Antibody replacements against a TonB C-terminal domain-containing protein from Comamonadaceae

Target sequence: MEVTQGQTQYIREPRVTYPAMSKRLGEAGVVIVAVYFNNAGIPKRAEIFKSSGYDRLDQAARDAALSSQVTPFRQPGANEATVYLLKAPFNFTLTQ

Starting Fv, with VH and VL each numbered sequentially: VH: EVQLVQSGAEVKKPGASVKVSCKASGYNVLNYDMHWVRQAPGQGLEWMGRIEFFYGDTNYAQKFQGRVTMTRDTSISTAYMELSRLRSDDTAVYYCARFKGGYWGQGTLVTVSS VL: QSVLTQPPSVSEAPRQRVTISCSGSSSNIGSNYVHWYQQLPGKAPKLLIYYNNERPAGVSDRFSGSKSGTSASLAISGLQSEDEADYYCAAVDSSLLAHVFGGGTKLTVL

Predicted starting complex, target first:
Amino acid sequence: MEVTQGQTQYIREPRVTYPAMSKRLGEAGVVIVAVYFNNAGIPKRAEIFKSSGYDRLDQAARDAALSSQVTPFRQPGANEATVYLLKAPFNFTLTQ
Amino acid sequence: EVQLVQSGAEVKKPGASVKVSCKASGYNVLNYDMHWVRQAPGQGLEWMGRIEFFYGDTNYAQKFQGRVTMTRDTSISTAYMELSRLRSDDTAVYYCARFKGGYWGQGTLVTVSS
Amino acid sequence: QSVLTQPPSVSEAPRQRVTISCSGSSSNIGSNYVHWYQQLPGKAPKLLIYYNNERPAGVSDRFSGSKSGTSASLAISGLQSEDEADYYCAAVDSSLLAHVFGGGTKLTVL
């Protein structure tokens, strides 16, 4: 089931680390990660839905998504095997 | 440094609406939620809702559903909270906050009186 | 009534230790992290403790948090006059899909 940010809340927010090499090389952009949560809100899998164009940023975003936890999902007709998809954005900007 | 700067105090009559702004600086707003919390005189903290900047998705406390609207303008790093059909018991200081890291605006007093 | 229950006030002498309790339920404290805020008179709240027992940079180690079951506790050691403030516990409530605060505890240092 696909959900929006408005249908859940972070219990543990993603831990985002801007890769040092990316900072040195001037790599920046937005990564959208498809994060797959179980019904308890624990992330089980994460895939790049929209790449920034830079592998380092994409992997940093995937790792951040997997460090998160959200509120449990309660959907009619769902069971313990139901998987919930959240498309989470990670914006890497070089602040000057 | 992270800063949240809110619009100035407002005096409203019952039945009116108020819109409070919160301008963020020192961080990338697209990566964080903005929360709104109010505090009536002599009372505790009351969570009103939040807005996520990237998509604009919102969650509202049930008490305010139907009366509150949270929006944002990413181009100026600003969040807004609008509360309609004001009553005297809506008199409070309204705070914006980025809960990650514990950053709060200075508060905006909204007084609702006849 | 606030969803999380705190004593309305506590007091203790300087240099002593005080604890502030926060009681909730399985849908909030029992399942989710507890955070603590300090509010000095006339000021915005300040984060003291997050994720049950972690301190932000710049917060003294005189402040510590703990959680057991559906209850949480803030401990303040070495009490100082500047610790006089209101203290709030907070958590996400999964049933309400909302953030909830305790009613606040006024700390007096005598």

No binding was measured: every structure and outcome here is a computed prediction.

Trial 1. Say we engineer VL Y33W into the starting design. Gain, loss, or no real change in predicted binding?

Prediction: Loss. In CDR-L1, the tyrosine lies against target I11 and R12 and hydrogen-bonds to R12. With tryptophan, the complex cannot be modelled reliably. The larger ring may not fit here, and the replacement is dropped.

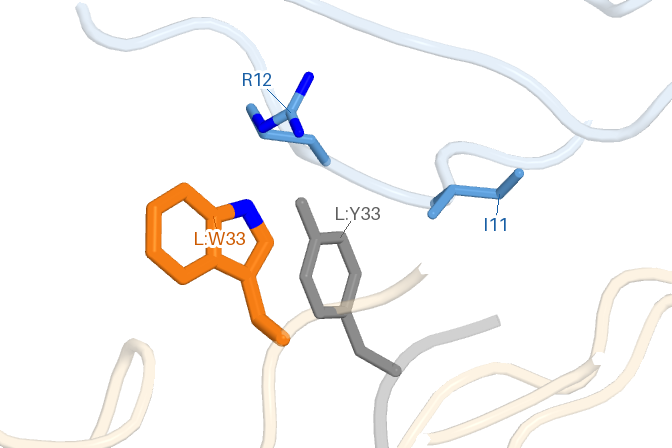
VL Y33W beside target I11 and R12, with the old side chain gray, the new one orange and target residues blue. Throughout, dashed lines are the polar contacts of just the one model drawn; only those that persist from model to model count as bonds in the text.

Trial 2. Suppose VH N28F is introduced. What happens to predicted binding?

Prediction: It probably weakens. This CDR-H1 asparagine touches target N91 and hydrogen-bonds to T93. The phenylalanine variant has no dependable binding arrangement, perhaps because a bulky nonpolar ring suits these polar partners poorly. The asparagine stays.

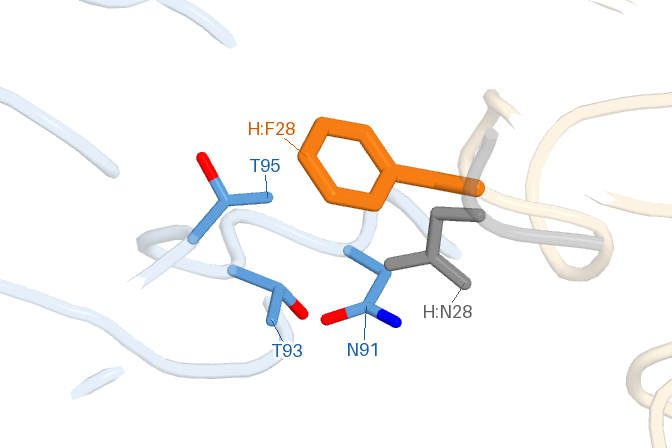
VH N28F with target N91, T93 and T95.

Trial 3. Is tighter or looser binding expected after VH Y55F?

Prediction: Looser. In CDR-H2, the tyrosine rests on target P89 and hydrogen-bonds to the backbone of K87. Phenylalanine lacks only the hydroxyl, yet the variant's placement becomes uncertain. That polar tip may help seat the ring, so far as one can tell without a reliable structure. Tyrosine is kept.

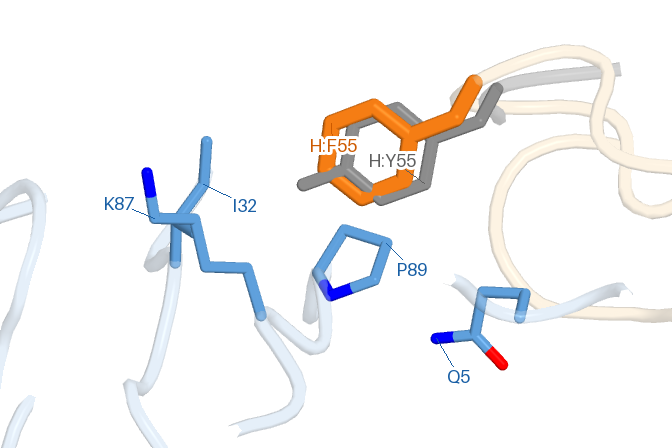
VH Y55F with target Q5, I32, K87 and P89.

Trial 4. Is the VH N31H variant a predicted gain, a loss, or neutral for binding?

Prediction: Loss. This CDR-H1 asparagine sits against target N91 and hydrogen-bonds to its backbone. Histidine yields no trustworthy complex. It can also form hydrogen bonds, but its ring may be the wrong size and shape to meet the strand as the amide does. It is not adopted.

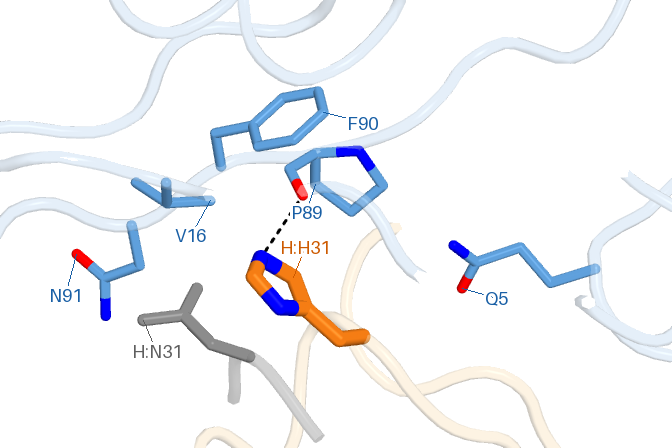
VH N31H with target V16, P89, F90 and N91.

Trial 5. Say we put VL N32T into the binder. Gain, loss, or no real change in predicted binding?

Prediction: A large gain. Both side chains contact target I11 from CDR-L1, so the visible differences lie elsewhere. VL Y33 trades its hydrogen bond with target R12 for one with Q69, VL V92 reaches target Q9, and VH Y55 reaches target Q5. The compact, branched threonine may let both chains settle more favorably. This variant becomes the working design.

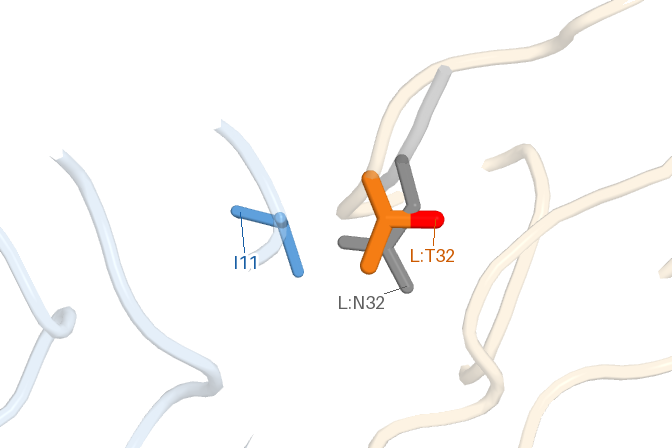
VL N32T beside target I11.

Trial 6. Suppose VH N31K is introduced into the working design. What is expected of its binding?

Prediction: It probably weakens greatly. The asparagine's hold on target N91, including the backbone hydrogen bond, gives way to an uncertain complex. Taken with histidine, the long, charged lysine suggests that this spot prefers a short neutral amide. The working design is unchanged.

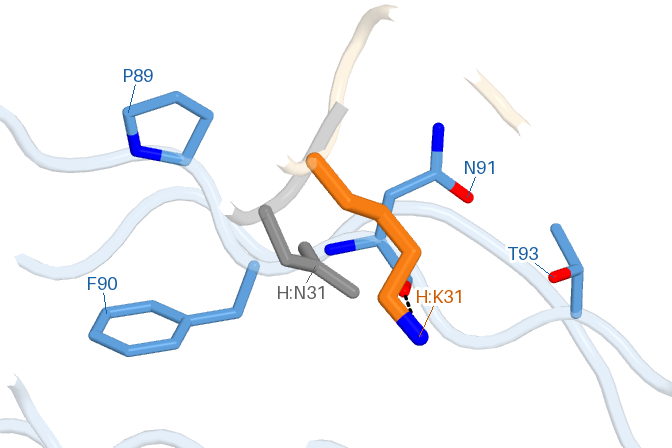
VH N31K with target P89, F90, N91 and T93.

Trial 7. Tighter or looser predicted binding after VH D57N?

Prediction: Tighter. The CDR-H2 aspartate touches target Q5 and hydrogen-bonds to its backbone. Asparagine contacts both Q5 and G6 but lacks that bond. Hydrogen bonds from VH Y55 to the target K87 backbone and from VH N59 to target Q9 also vanish. The contacts hardly explain the gain, though a neutral amide may be easier to bury than a carboxylate. The replacement joins the working design.

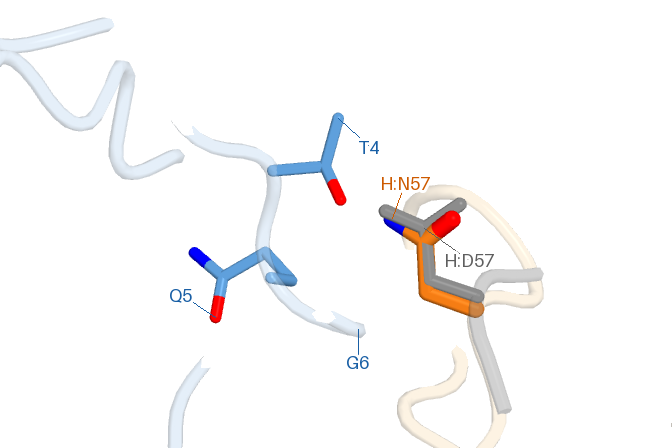
VH D57N with target T4, Q5 and G6.

Trial 8. How should VH Y55T be labelled for predicted binding: gain, loss, or neutral?

Prediction: A large loss. The tyrosine now lies against target Q5 and P89, whereas threonine only grazes P89. VH N59 also parts from target G6, and VL L97 from target Q7 and T8. A hydroxyl on a short side chain apparently cannot substitute for the ring's reach and surface. Tyrosine stays.

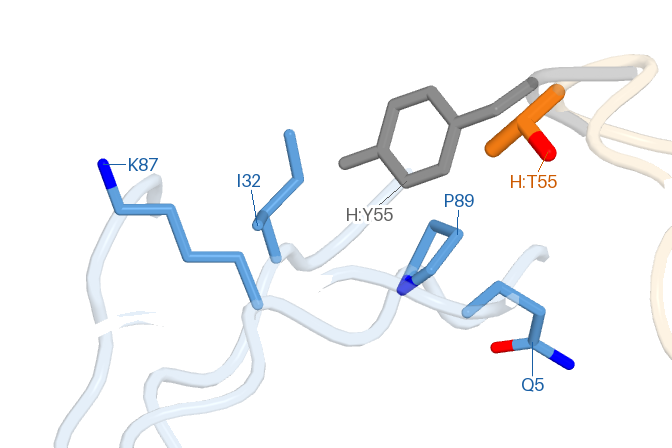
VH Y55T with target Q5, I32, K87 and P89.

Trial 9. Say we engineer VH Y55V instead. Gain, loss, or no real change in predicted binding?

Prediction: A large loss. Valine gives up the tyrosine's contacts with target Q5 and P89 and finds no lasting partner. Phenylalanine, threonine and valine together suggest that the position needs both the aromatic ring and its polar tip. Valine is discarded.

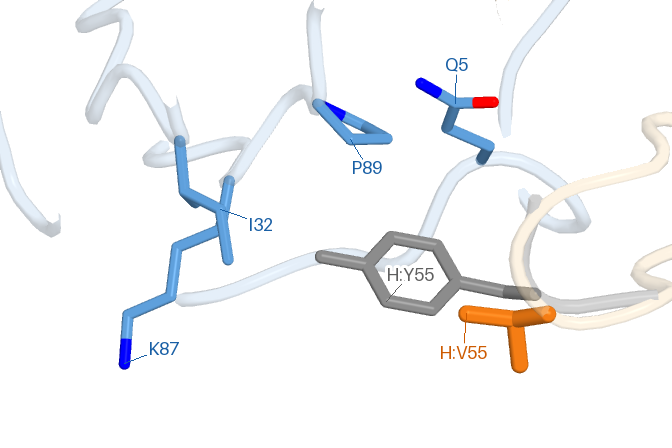
VH Y55V with target Q5, I32, K87 and P89.

Trial 10. Suppose VL S94D is introduced. What happens to predicted binding?

Prediction: It probably weakens. In CDR-L3, aspartate keeps the serine's contacts with target T71 and P72, and adds a salt bridge and a backbone hydrogen bond with R74. Meanwhile, VL Y33 loses its bond to target Q69. The new contacts do not account for the loss, but an exposed salt bridge may not repay the cost of stripping water from its charges. Serine remains.

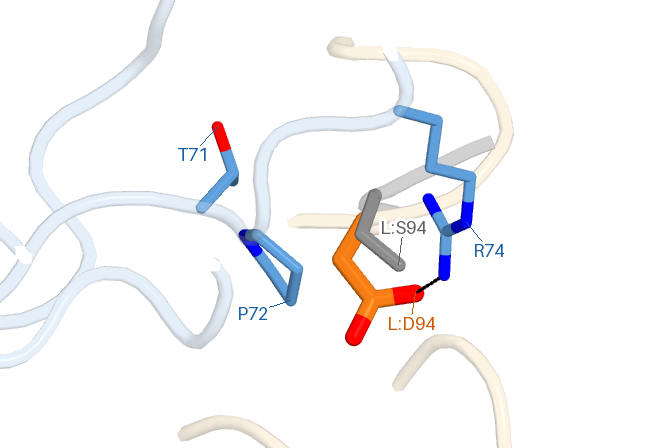
VL S94D with target T71, P72 and R74.

Trial 11. Is tighter or looser binding expected after VH N57R?

Prediction: Neither, really. Arginine contacts target T4 in place of the asparagine's Q5 and G6, while VL L97 loses its packing against target Q7, T8 and Q9. The position seems to tolerate a long, positive side chain, which fits the idea that shedding the negative charge is what helps. The working design keeps asparagine.

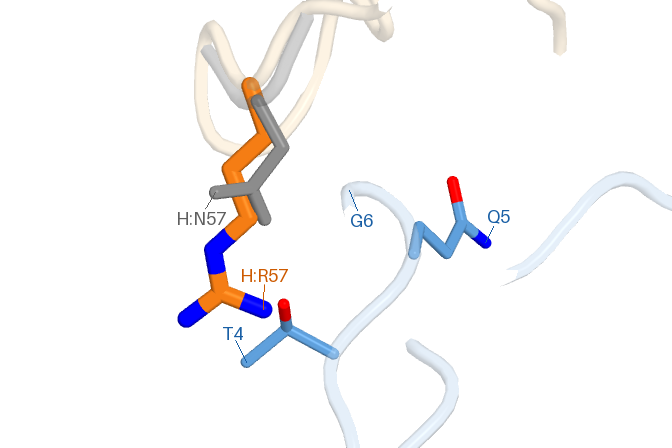
VH N57R with target T4, Q5 and G6.

Trial 12. Is the VL T32V variant a predicted gain, a loss, or neutral?

Prediction: A large loss. Valine has nearly the shape of threonine and still touches target I11, but neighboring VL Y33 loses both its contact with I11 and its bond to target Q69. Branching alone therefore seems insufficient, and the threonine hydroxyl may help organize the loop. Threonine is retained.

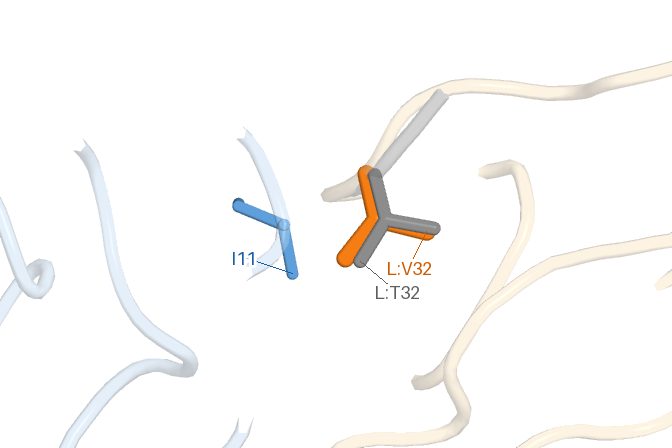
VL T32V beside target I11.

Trial 13. Say we build in VH L30I. Gain, loss, or no real change in predicted binding?

Prediction: Gain. From CDR-H1, leucine contacts target N91, while isoleucine reaches P89 as well. VH N31 picks up target V16, VH F54 picks up target I32, and VH Y55 recovers its bond to the target K87 backbone. Moving the branch closer to the main chain seems to improve the fit along this strand without adding bulk. The replacement enters the working design.

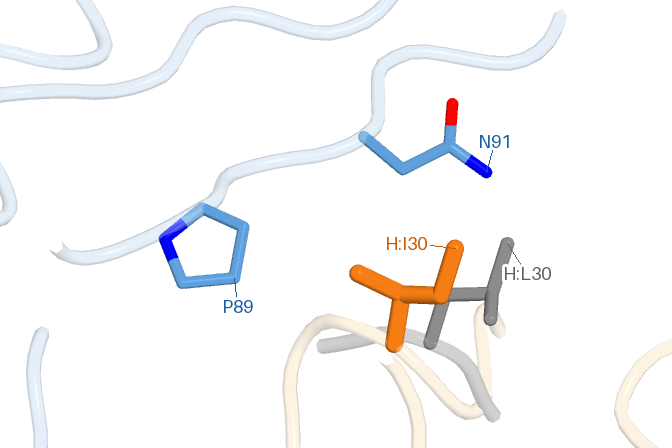
VH L30I with target P89 and N91.

Trial 14. Suppose VL Y51Q is introduced. What is expected of binding?

Prediction: It probably weakens greatly. This CDR-L2 tyrosine lies against target R12 and hydrogen-bonds to the E13 backbone. Glutamine merely brushes R12. VL Y33 switches its bond from target Q69 to R12, VL V92 leaves target I11, and VH N57 leaves target G6. A flexible amide seems a poor substitute for a broad ring that holds a hydroxyl within reach of the backbone. Tyrosine stays.

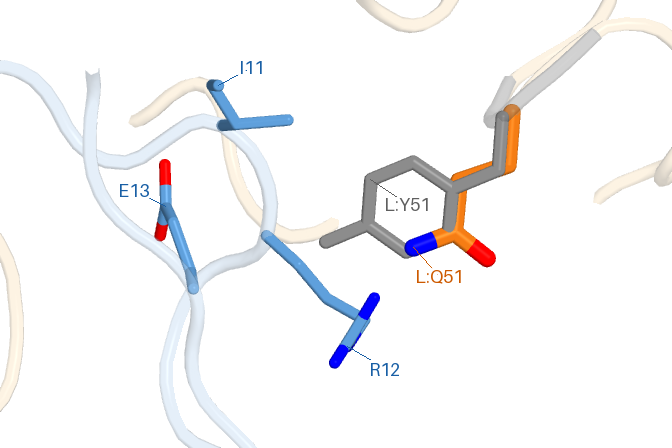
VL Y51Q with target I11, R12 and E13.

Trial 15. Tighter or looser predicted binding after VL Y33F?

Prediction: Neither, really. The tyrosine contacts target I11 and hydrogen-bonds to Q69. Phenylalanine cannot make that bond but lies against both I11 and R12. Considering tryptophan too, ring size appears to matter more than the hydroxyl, so the Q69 bond alone is unlikely to explain earlier outcomes. The working design keeps tyrosine.

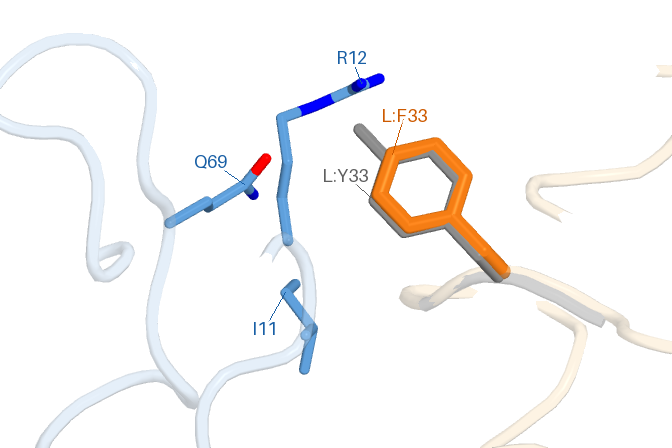
VL Y33F with target I11, R12 and Q69.

Trial 16. How should VH R50Y be labelled for predicted binding: gain, loss, or neutral?

Prediction: A large loss. This CDR-H2 arginine hydrogen-bonds to the backbones of target Q5 and T8, and both touches and hydrogen-bonds to Q9. With tyrosine, no convincing complex emerges. A single hydroxyl presumably cannot replace the several donors of a guanidinium group. Arginine is kept.

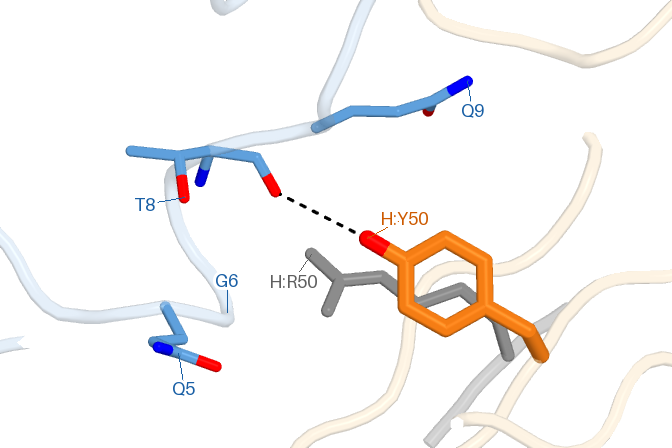
VH R50Y with target Q5, G6, T8 and Q9.

Trial 17. Say we engineer VL Y51K. Gain, loss, or no real change in predicted binding?

Prediction: A large loss. Without the tyrosine against target R12 and the E13 backbone, the binder has no well-defined placement. Lysine might be repelled by R12, but neutral glutamine also fares badly, so the missing phenolic ring is the likelier shared cause. Lysine is rejected.

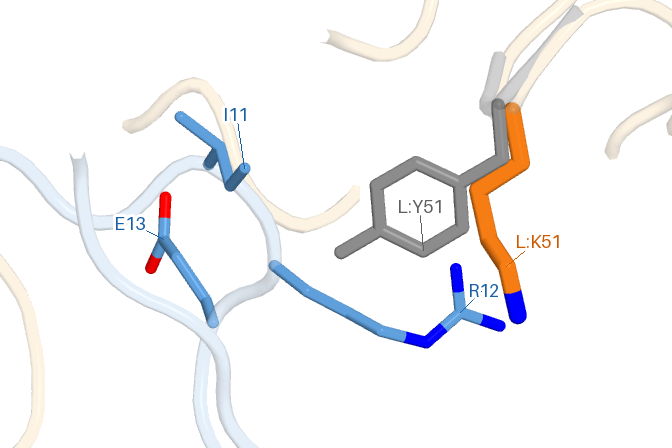
VL Y51K laid onto the working design's pose, with target I11, R12 and E13.

Trial 18. Suppose VL T32N is introduced, restoring the starting residue. What happens to predicted binding?

Prediction: It probably weakens. Asparagine still contacts target I11, but VL Y33 swings its bond from target Q69 back to R12. VH F54 loses target V30, and VH N57 loses target G6. Threonine's advantage thus persists alongside the later replacements, and plausibly involves the seating of the whole Fv. Threonine stays.

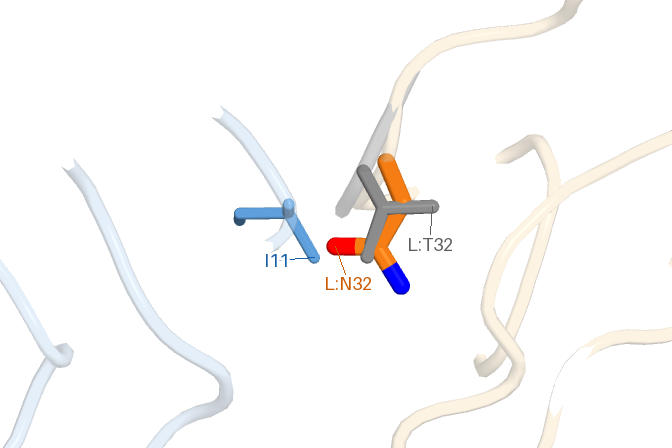
VL T32N beside target I11.

The best design overall is the working design from trial 13, carrying VH L30I + VH D57N + VL N32T. It is predicted to bind far better than the start, with a confidently modelled interface.

Final sequence: VH: EVQLVQSGAEVKKPGASVKVSCKASGYNVINYDMHWVRQAPGQGLEWMGRIEFFYGNTNYAQKFQGRVTMTRDTSISTAYMELSRLRSDDTAVYYCARFKGGYWGQGTLVTVSS VL: QSVLTQPPSVSEAPRQRVTISCSGSSSNIGSTYVHWYQQLPGKAPKLLIYYNNERPAGVSDRFSGSKSGTSASLAISGLQSEDEADYYCAAVDSSLLAHVFGGGTKLTVL

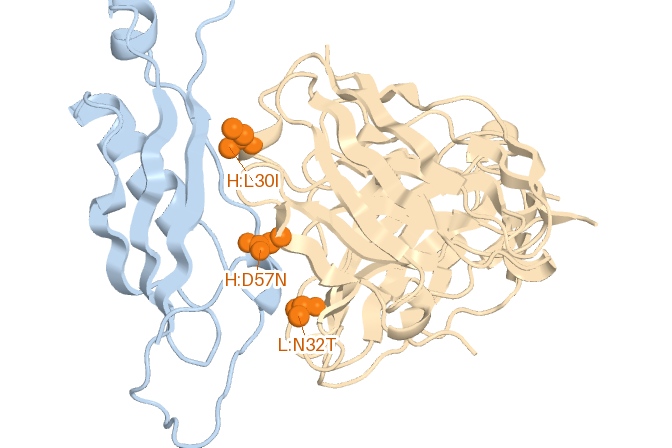
The final complex, with the target pale blue, the binder pale orange and side chains that differ from the start as orange spheres.

Along the target's K87 to T93 stretch, the predictions favor small amides at VH 28 and VH 31 for hydrogen bonding, isoleucine at VH 30 against P89 and N91, and a complete tyrosine at VH 55. VH F54 covers the nonpolar patch of target V30, I32 and P89, though no trial replaces it.

Along target Q5 to E13, they favor arginine at VH 50 and tyrosine at VL 51, both bonding to the target's backbone. Target I11 is best met by threonine at VL 32 and a single aromatic ring, tyrosine or phenylalanine, at VL 33. VH 57 does well with asparagine or arginine, and serine suits VL 94 beside target T71 and P72.

The predictions argue against the bulkier residues tried at VH 28, VH 31 and VL 33, against trading away the anchors at VH 50, VH 55 and VL 51, against valine or asparagine at VL 32, and against aspartate at VH 57 or VL 94. Overall, they favor subtle changes of shape and polarity around intact anchors, and an added salt bridge is no guarantee of improvement.